# Tuning an antibody Fv against SlyA

Target, the transcriptional regulator SlyA from *Methanobrevibacter woesei*: MDNFDEKPFGALLAALKKNQHKFLNDRLKKDDLTTMQAVFLIKIHVQDCCSQKDLADYFYVNKGTVAKYLRDLEDKGFVTRERIPENRRQYKLKCTEKAIDIMATFKEINEEWEQKVGLNELGHDFVEKFRKLTVNSVKLNEEEL

Starting antibody Fv: VH: EVQLQQSGAELVRPGALVKLSCKASGFNIRYAPIHWVKQRPEQGLELIGWILLVFDEIIYDPKFQDKASITADTSSNTAYLQLSSLTSEDTAVYYCARRIRASPAYWGQGTTLTVSS VL: DIKMTQSPSSMSASLGESVTITCKASRDISNMLSWYQQKPWKSPKTLIYYASKLADGVPSRFSGSGSGQDYSLTISSLESDDTATYYCLQGYDSQWTFGSGTKLELK

Predicted structure:
């Protein structure tokens, strides 16, 4: 068992994410979905007119990898392509109602995880500091483009 | 046990406003879509709309866009349907339903609304 | 939006017979179709989801089939308790669409 008392912040962050994903993946297995696939679906659902390029840019992965993931999600009935009303030559990605229902379940499982690890006991101030670090990290990567 | 308990029958005058309730038990309405469905006497089922709180989404059928207002309150685990500018066309039974697997799986008992002058 | 054409609108059948009710969607709905039974003065009851999956507590004499745009509900070995109106519903997009209903009466 690892000793976490002396690990730097980056190592703690990686360990936290790894253990969170294990908890979530174990509970999504029956729905034929991984945590990464659920995160992809959520991005598609919440972003208006989400494209393959938007997914590649957001997740820092190449378009070929995105295309492979989307093909699998389409085959499972989670994602479709819809024509954009103003420009019928273009398509946007859209989650099916099947995917929306599973994404709602995923968010419930994640809330259970947050409760069980004691996130609620740490309070709003902890989350705000974490949000500030997240925003700064995103801005740093955008400035280097 | 999953249950949806709807408010009691309403008798109202034309032009009035009514707010119907649907109290859920056995699940958290934040994470399940709740649908409202209208059925006029001896007629079929019509979607009014649905709400999914976890994504802050409310969807209305275009026919009801200016008629209905759907809300929900997680603290009371209750969904609401408000109907405005009531006419005789609004006389119907109104159902709430919890969606699972892209289909309504659990239905409330229905609320009868009568609009009479 | 997606149009659902349900047929027939009504039918009569005898105890022990089998009947089939159909729904046609205006586009491919990828098996996102459900079937409901509604008895007079009662709320609808779910029979079938995902085109062919039987809901909990529903007798196996109810079965669903189909794919793409064309779907069917079959009720085998009809019982008197099966007198009801049956509806299909597409759950493919956010704008649900019900079929118009099929009223089944026992002779």
């Amino acid at each position: 068992m690892d000793n976490f008392d002396e690990k730097p912040f980056g190592a703690l962050l990686a360990a936290l994410k790894k253990n969170q994903h294990k908890f979530l993946n174990d509970r999504l297995k029956k729905d034929d979905l991984t945590t990464m696939q659920a995160v992809f679906l959520i991005k598609i659902h919440v972003q208006d007119c989400c494209s393959q390029k938007d997914l590649a840019d957001y997740f820092y992965v190449n378009k070929g990898t995105v295309a492979k993931y989307l093909r699998d999600l389409e085959d499972k009935g989670f994602v479709t392509r819809e024509r954009i009303p103003e420009n019928r030559r273009q398509y946007k990605l859209k989650c099916t109602e099947k995917a929306i229902d599973i994404m709602a379940t995923f968010k419930e499982i994640n809330e259970e995880w947050e409760q069980k690890v004691g996130l609620n006991e740490l309070g709003h101030d902890f989350v705000e500091k974490f949000r500030k670090l997240t925003v700064n990290s995103v801005k740093l990567n955008e400035e280097e483009l | 046990e999953v249950q949806l308990q709807q408010s009691g029958a309403e008798l109202v005058r034309p032009g009035a406003l009514v707010k119907l309730s649907c109290k859920a038990s056995g699940f958290n309405i934040r994470y399940a879509p709740i649908h409202w469905v209208k059925q006029r006497p001896e007629q079929g089922l019509e979607l009014i709309g649905w709400i999914l709180l976890v994504f802050d989404e409310i969807i209305y059928d275009p026919k009801f866009q200016d008629k209905a207002s759907i809300t929900a309150d997680t603290s009371s685990n209750t969904a609401y349907l408000q109907l405005s500018s009531l006419t005789s066309e609004d006389t119907a039974v109104y159902y709430c339903a919890r969606r699972i697997r892209a289909s309504p799986a659990y239905w409330g008992q229905g609320t009868t609304l009568t609009v009479s002058s | 939006d997606i149009k659902m054409t349900q047929s027939p609108s009504s039918m009569s059948a005898s105890l022990g017979e089998s009947v089939t009710i159909t729904c046609k969607a205006s586009r491919d709905i990828s098996n996102m179709l459900s079937w409901y039974q509604q008895k007079p003065w009662k709320s609808p009851k779910t029979l079938i989801y995902y085109a062919s999956k039987l809901a909990d507590g529903v007798p196996s004499r109810f079965s669903g089939s189909g794919s793409g745009q064309d779907y069917s509900l079959t009720i085998s070995s009809l019982e008197s308790d099966d007198t009801a109106t049956y509806y299909c519903l597409q759950g493919y997009d956010s704008q649900w669409t019900f079929g118009s209903g099929t009223k089944l009466e026992l002779k």

The site centred on a target helix bearing Glu97, Lys98, Asp101, Ala104, Lys107, Glu108 and Glu111, with His45 on another helix and a pair of strands nearby. Antibody residues are marked heavy or light and numbered sequentially along each chain.

All structures and binding effects here were computed, and none has been tested experimentally. Each step was compared with the reference, the best design up to that point.

## Step 1: CDR-H1 and H2

Heavy Y31R, L52W, V54H and E57L came together. Heavy Tyr31 had lain against target Lys107 and Glu108 and hydrogen-bonded to Glu111. Heavy Leu52 and Val54 covered target Ala104, and heavy Glu57 hydrogen-bonded to target His45.

Predicted affinity decreased sharply, and the variant could not be placed reliably. Larger rings may have crowded the close fit over Ala104.

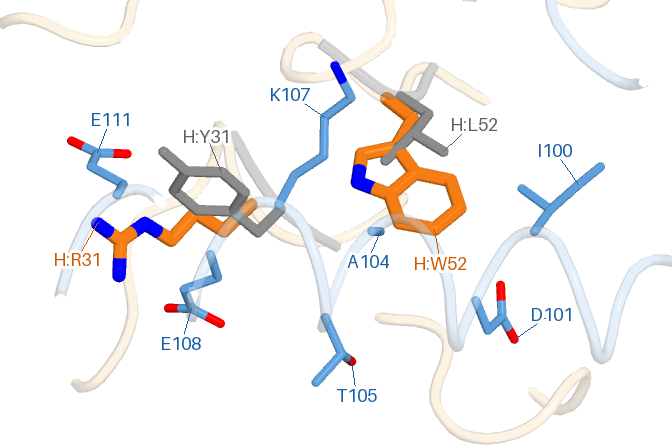
Heavy Y31R and L52W overlaid on the earlier pose near target Ala104, Lys107 and Glu111, with old side chains gray, new ones orange and target residues blue. Throughout, dashed lines are the polar contacts of just the one model drawn; the text follows the consensus of the predictions, so the two can differ.

## Step 2: CDR-H3

Heavy R99L and I100F replaced an arginine salt-bridged to target Glu97 and Asp101 and an isoleucine that grazed Asp101.

The variant came out far behind in the prediction, with an uncertain pose. Leucine cannot pair with carboxylates, a plausible cause, though the phenylalanine may have contributed.

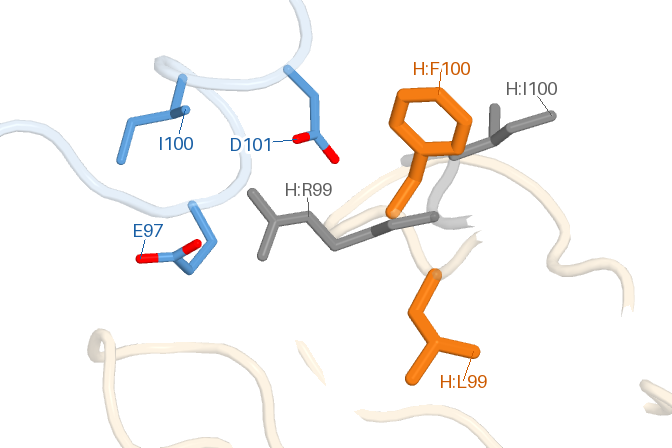
Heavy R99L and I100F overlaid on the earlier pose beside target Glu97 and Asp101.

## Step 3: CDR-H3 and L3

Heavy R101N and light D93N changed residues that only brushed target Asp101 and Glu97, respectively.

Computed binding went down steeply, leaving no dependable pose. Such faint contacts do not explain the loss.

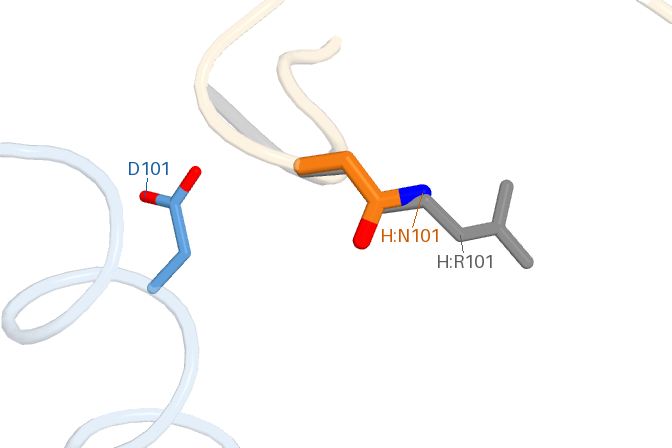
Heavy R101N near target Asp101.

## Step 4: CDR-H2 and H3

Heavy L52S accompanied heavy A102F. The leucine had covered target Ala104, while the alanine sat against target Glu97, its backbone hydrogen-bonded to Asp101.

The predicted effect was negative, and the placement was unclear. Serine offers less nonpolar surface, and phenylalanine may not fit where the backbone approaches so closely.

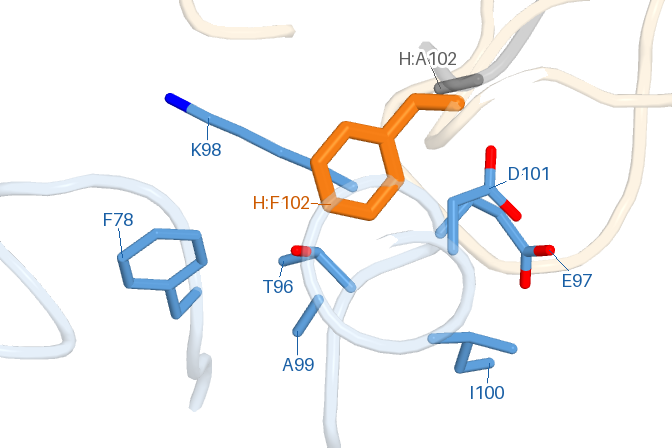
Heavy A102F overlaid on the earlier pose near target Glu97, Lys98 and Asp101.

## Step 5: CDR-H1 and L3

Heavy Y31D was paired with light D93N. The tyrosine had spanned target Lys107, Glu108 and Glu111, and the aspartate had skimmed target Glu97.

Predicted affinity decreased greatly, and no trustworthy pose emerged. Trading a ring for a negative charge beside glutamates probably hurt, although light D93N was not tested alone.

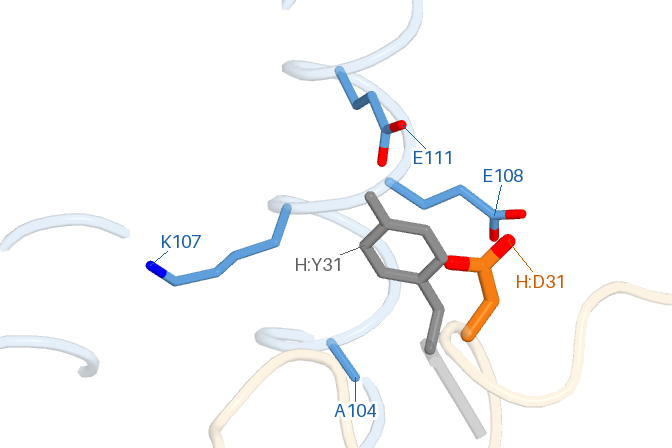
Heavy Y31D overlaid on the earlier pose near target Lys107, Glu108 and Glu111.

## Step 6: CDR-H1

Heavy P33Y, made alone, replaced a proline in marginal contact with target Asp101.

Computed binding went down heavily, and the pose was unresolved. Tyrosine may have been too bulky, or the proline may have been shaping the loop.

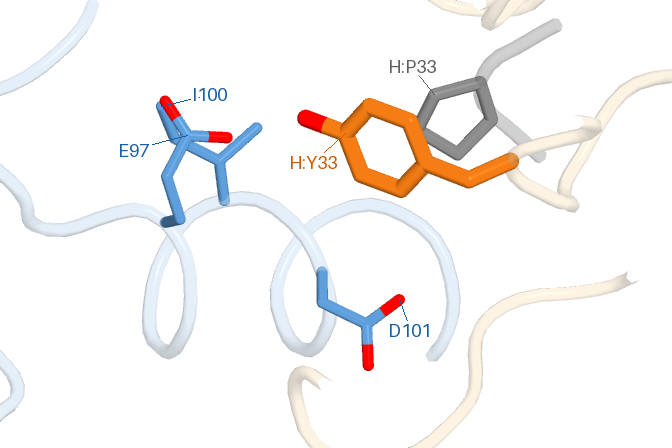
Heavy P33Y near target Glu97, Ile100 and Asp101.

## Step 7: CDR-H2, H3 and L3

This step combined heavy V54I, F55Y and R101N with light G91F. Heavy Val54 had met target Ala104 and Lys107, and heavy Phe55 had nestled among target His45, Val46, Met103 and Lys107. Heavy Arg101 and light Gly91 were peripheral.

The predicted effect was strongly negative, with no reliable placement. Added bulk or a buried hydroxyl could be responsible, but the substitutions cannot be separated.

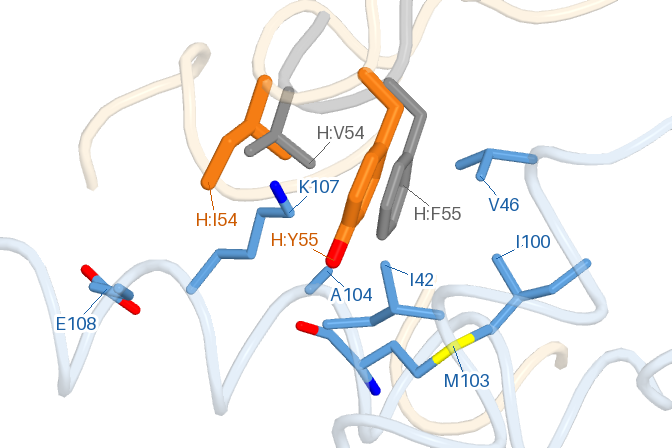
Heavy F55Y and V54I overlaid on the earlier pose near target Val46, Met103, Ala104 and Lys107.

## Step 8: CDR-H2 and L3

Heavy E57P and light G91S replaced the glutamate hydrogen-bonded to target His45 and a glycine at the fringe of target Glu97.

This variant came out behind in the prediction, its pose in doubt. Introducing proline or removing glycine restricts a backbone, so either loop may have been distorted.

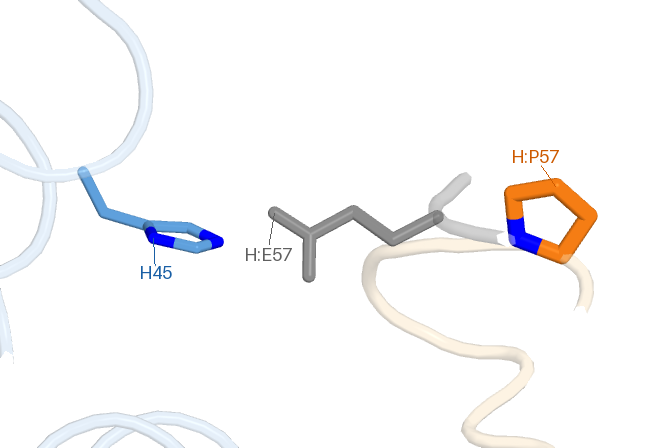
Heavy E57P beside target His45.

## Step 9: CDR-H2 and L3

Heavy F55V came with light G91A. The phenylalanine had reached target His45, Val46, Met103 and Lys107, while the glycine scarcely met target Glu97.

Predicted affinity decreased by a wide margin, and the model found no convincing pose. Valine may have underfilled that largely nonpolar patch. However, every variant altering light Gly91 lost ground, so that substitution was also suspect.

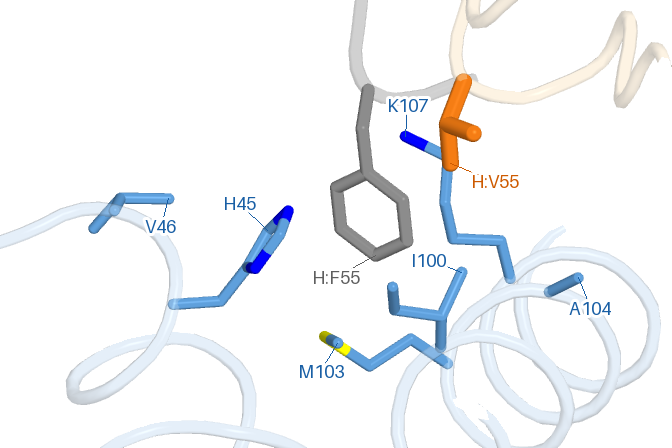
Heavy F55V near target His45, Val46, Met103 and Lys107.

## Step 10: CDR-H2, H3 and L3

Heavy D56G and I100E joined light D93Y and S94G. Heavy Asp56 had no stable target contact, heavy Ile100 grazed target Asp101, and both light residues grazed target Glu97.

Computed binding went up, and this became the reference. Light Tyr93 hydrogen-bonded to target Thr80 and lay against Lys94, while the backbone of light Gly94 hydrogen-bonded to target Glu97. The heavy substitutions added no contacts. The wider footprint may have helped, but no substitution was isolated.

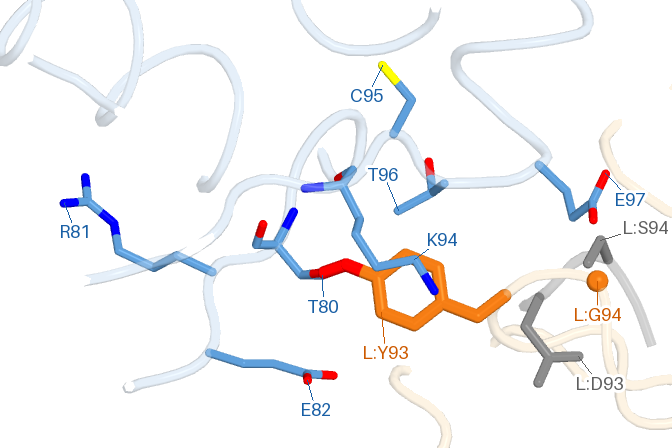
Light D93Y and S94G near target Thr80, Lys94 and Glu97.

## Step 11: CDR-L3

Light Y93Q and G94T replaced the tyrosine contacting target Thr80 and Lys94 and the glycine bonded to target Glu97.

Predicted affinity was about unchanged, so the reference stayed. Both new residues merely brushed Glu97. The lost contacts therefore seemed dispensable, and the previous gain may have owed something to removing the original residues or to the heavy substitutions.

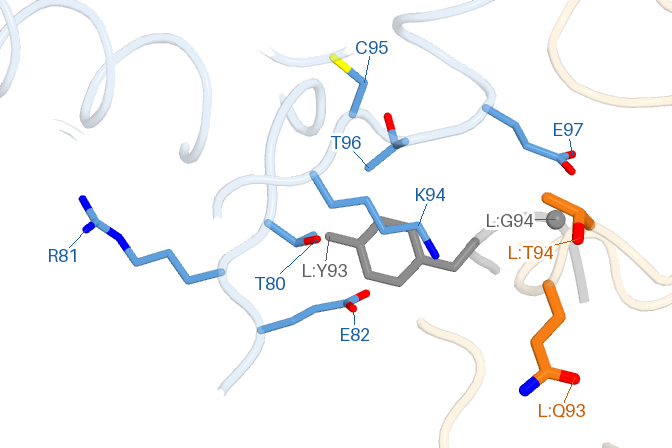
Light Y93Q and G94T near target Thr80, Lys94 and Glu97.

## Step 12: CDR-H1, H3 and L3

Heavy R30H, Y31Q and R99H were combined with light Y93L. Heavy Arg30 had grazed target Glu111, and heavy Tyr31 had hydrogen-bonded to it. Heavy Arg99 paired with target Glu97 and Asp101, and light Tyr93 met target Thr80 and Lys94.

The design came out far behind in the prediction and could not be positioned confidently. Histidine is shorter than arginine and mostly neutral, so the salt bridges probably suffered. Losing the heavy Tyr31 ring may have added to the cost.

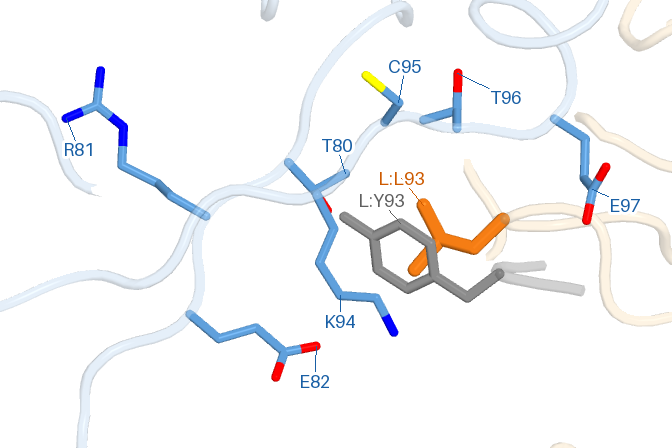
Light Y93L overlaid on the earlier pose near target Thr80 and Lys94.

## Step 13: CDR-H1 and L3

Heavy Y31F and light Y92I replaced two tyrosines, the first spanning target Lys107, Glu108 and Glu111, the second just reaching target Thr80.

The predicted effect was positive, and both substitutions entered the reference. Heavy Phe31 kept the packing without the hydrogen bond, and heavy Arg30 gained a salt bridge to target Glu111. Light Ile92 rested against target Thr96 and made a backbone-to-backbone hydrogen bond with Glu97. Either substitution could explain the gain, but the ring at heavy 31 seemed to matter more than its hydroxyl.

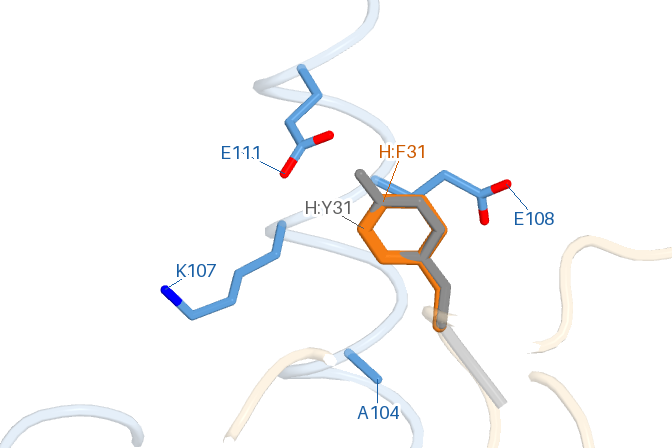
Heavy Y31F near target Lys107, Glu108 and Glu111.

## Step 14: CDR-H3

Heavy R99G alone removed the side chain salt-bridged to target Glu97 and Asp101.

Computed binding went down sharply. The glycine hardly reached Asp101, and a new backbone hydrogen bond from heavy Arg101 to that target residue did not compensate. Together with steps 2 and 12, this suggested that the acidic pair needs a long, positive partner.

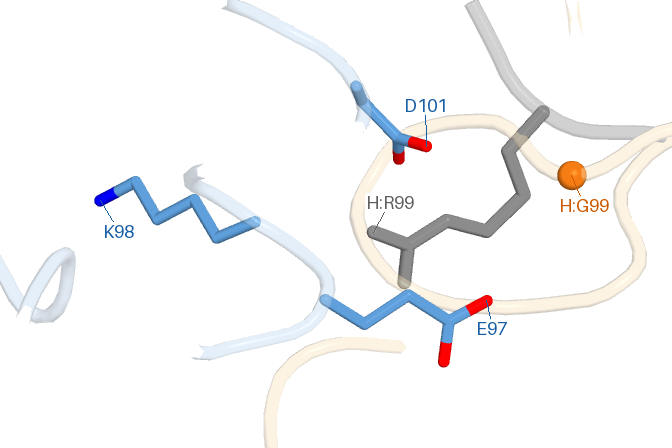
Heavy R99G near target Glu97 and Asp101.

## Step 15: CDR-H2

Heavy E57R reversed the charge of the residue hydrogen-bonded to target His45.

Predicted affinity increased, and the substitution was kept. Heavy Arg57 left His45 and formed a salt bridge with target Glu97. Heavy Trp50 and light Trp96 also settled against Glu97, and heavy Phe55 against target Ala104, while light Tyr93 lost a contact with target Cys95. A positive charge probably suited this acidic neighbourhood better.

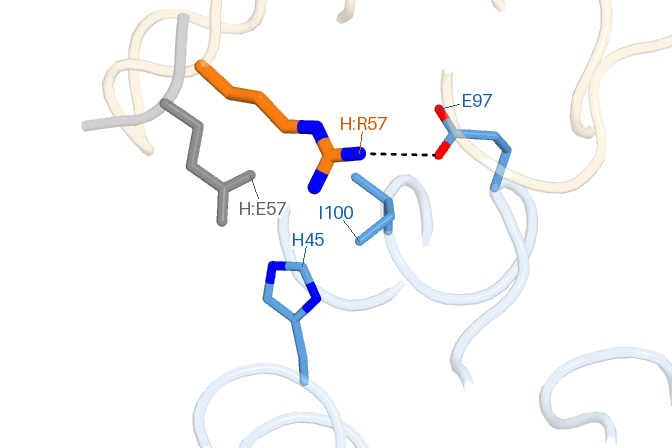
Heavy E57R near target His45 and Glu97.

## The final design

Step 15 gave the best design, far ahead of the start in the prediction and with a confidently modelled interface. It carried heavy Y31F, D56G, E57R and I100E, plus light Y92I, D93Y and S94G.

Final sequence: VH: EVQLQQSGAELVRPGALVKLSCKASGFNIRFAPIHWVKQRPEQGLELIGWILLVFGRIIYDPKFQDKASITADTSSNTAYLQLSSLTSEDTAVYYCARRERASPAYWGQGTTLTVSS VL: DIKMTQSPSSMSASLGESVTITCKASRDISNMLSWYQQKPWKSPKTLIYYASKLADGVPSRFSGSGSGQDYSLTISSLESDDTATYYCLQGIYGQWTFGSGTKLELK

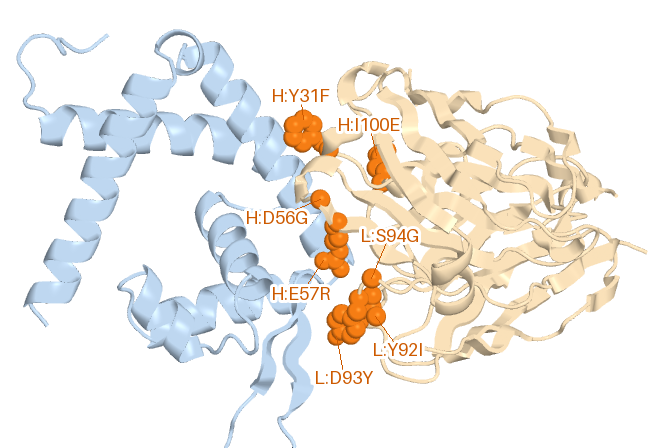
The final complex, with the target pale blue, the binder pale orange and side chains differing from the start as orange spheres.

## What this target wants

The predictions favored arginine facing the target's acidic residues: heavy Arg99 at Glu97 and Asp101, and heavy Arg57 at Glu97. Single substitutions supported both. Heavy Arg30 also paired with target Glu111.

Along the helix, the favored designs had an aromatic ring at heavy 31 over target Lys107, Glu108 and Glu111. They kept nonpolar heavy Leu52, Val54 and Phe55 around target Ala104, although that evidence came from combined substitutions. Light Ile92 added packing and a backbone bond at target Thr96 and Glu97, while light 93 and 94 allowed some variety.

The predictions argued against removing heavy Arg99 or putting tyrosine in place of heavy Pro33. Less certainly, they disfavored polar replacements for the ring at heavy 31 and enlargement of heavy Ala102 or light Gly91.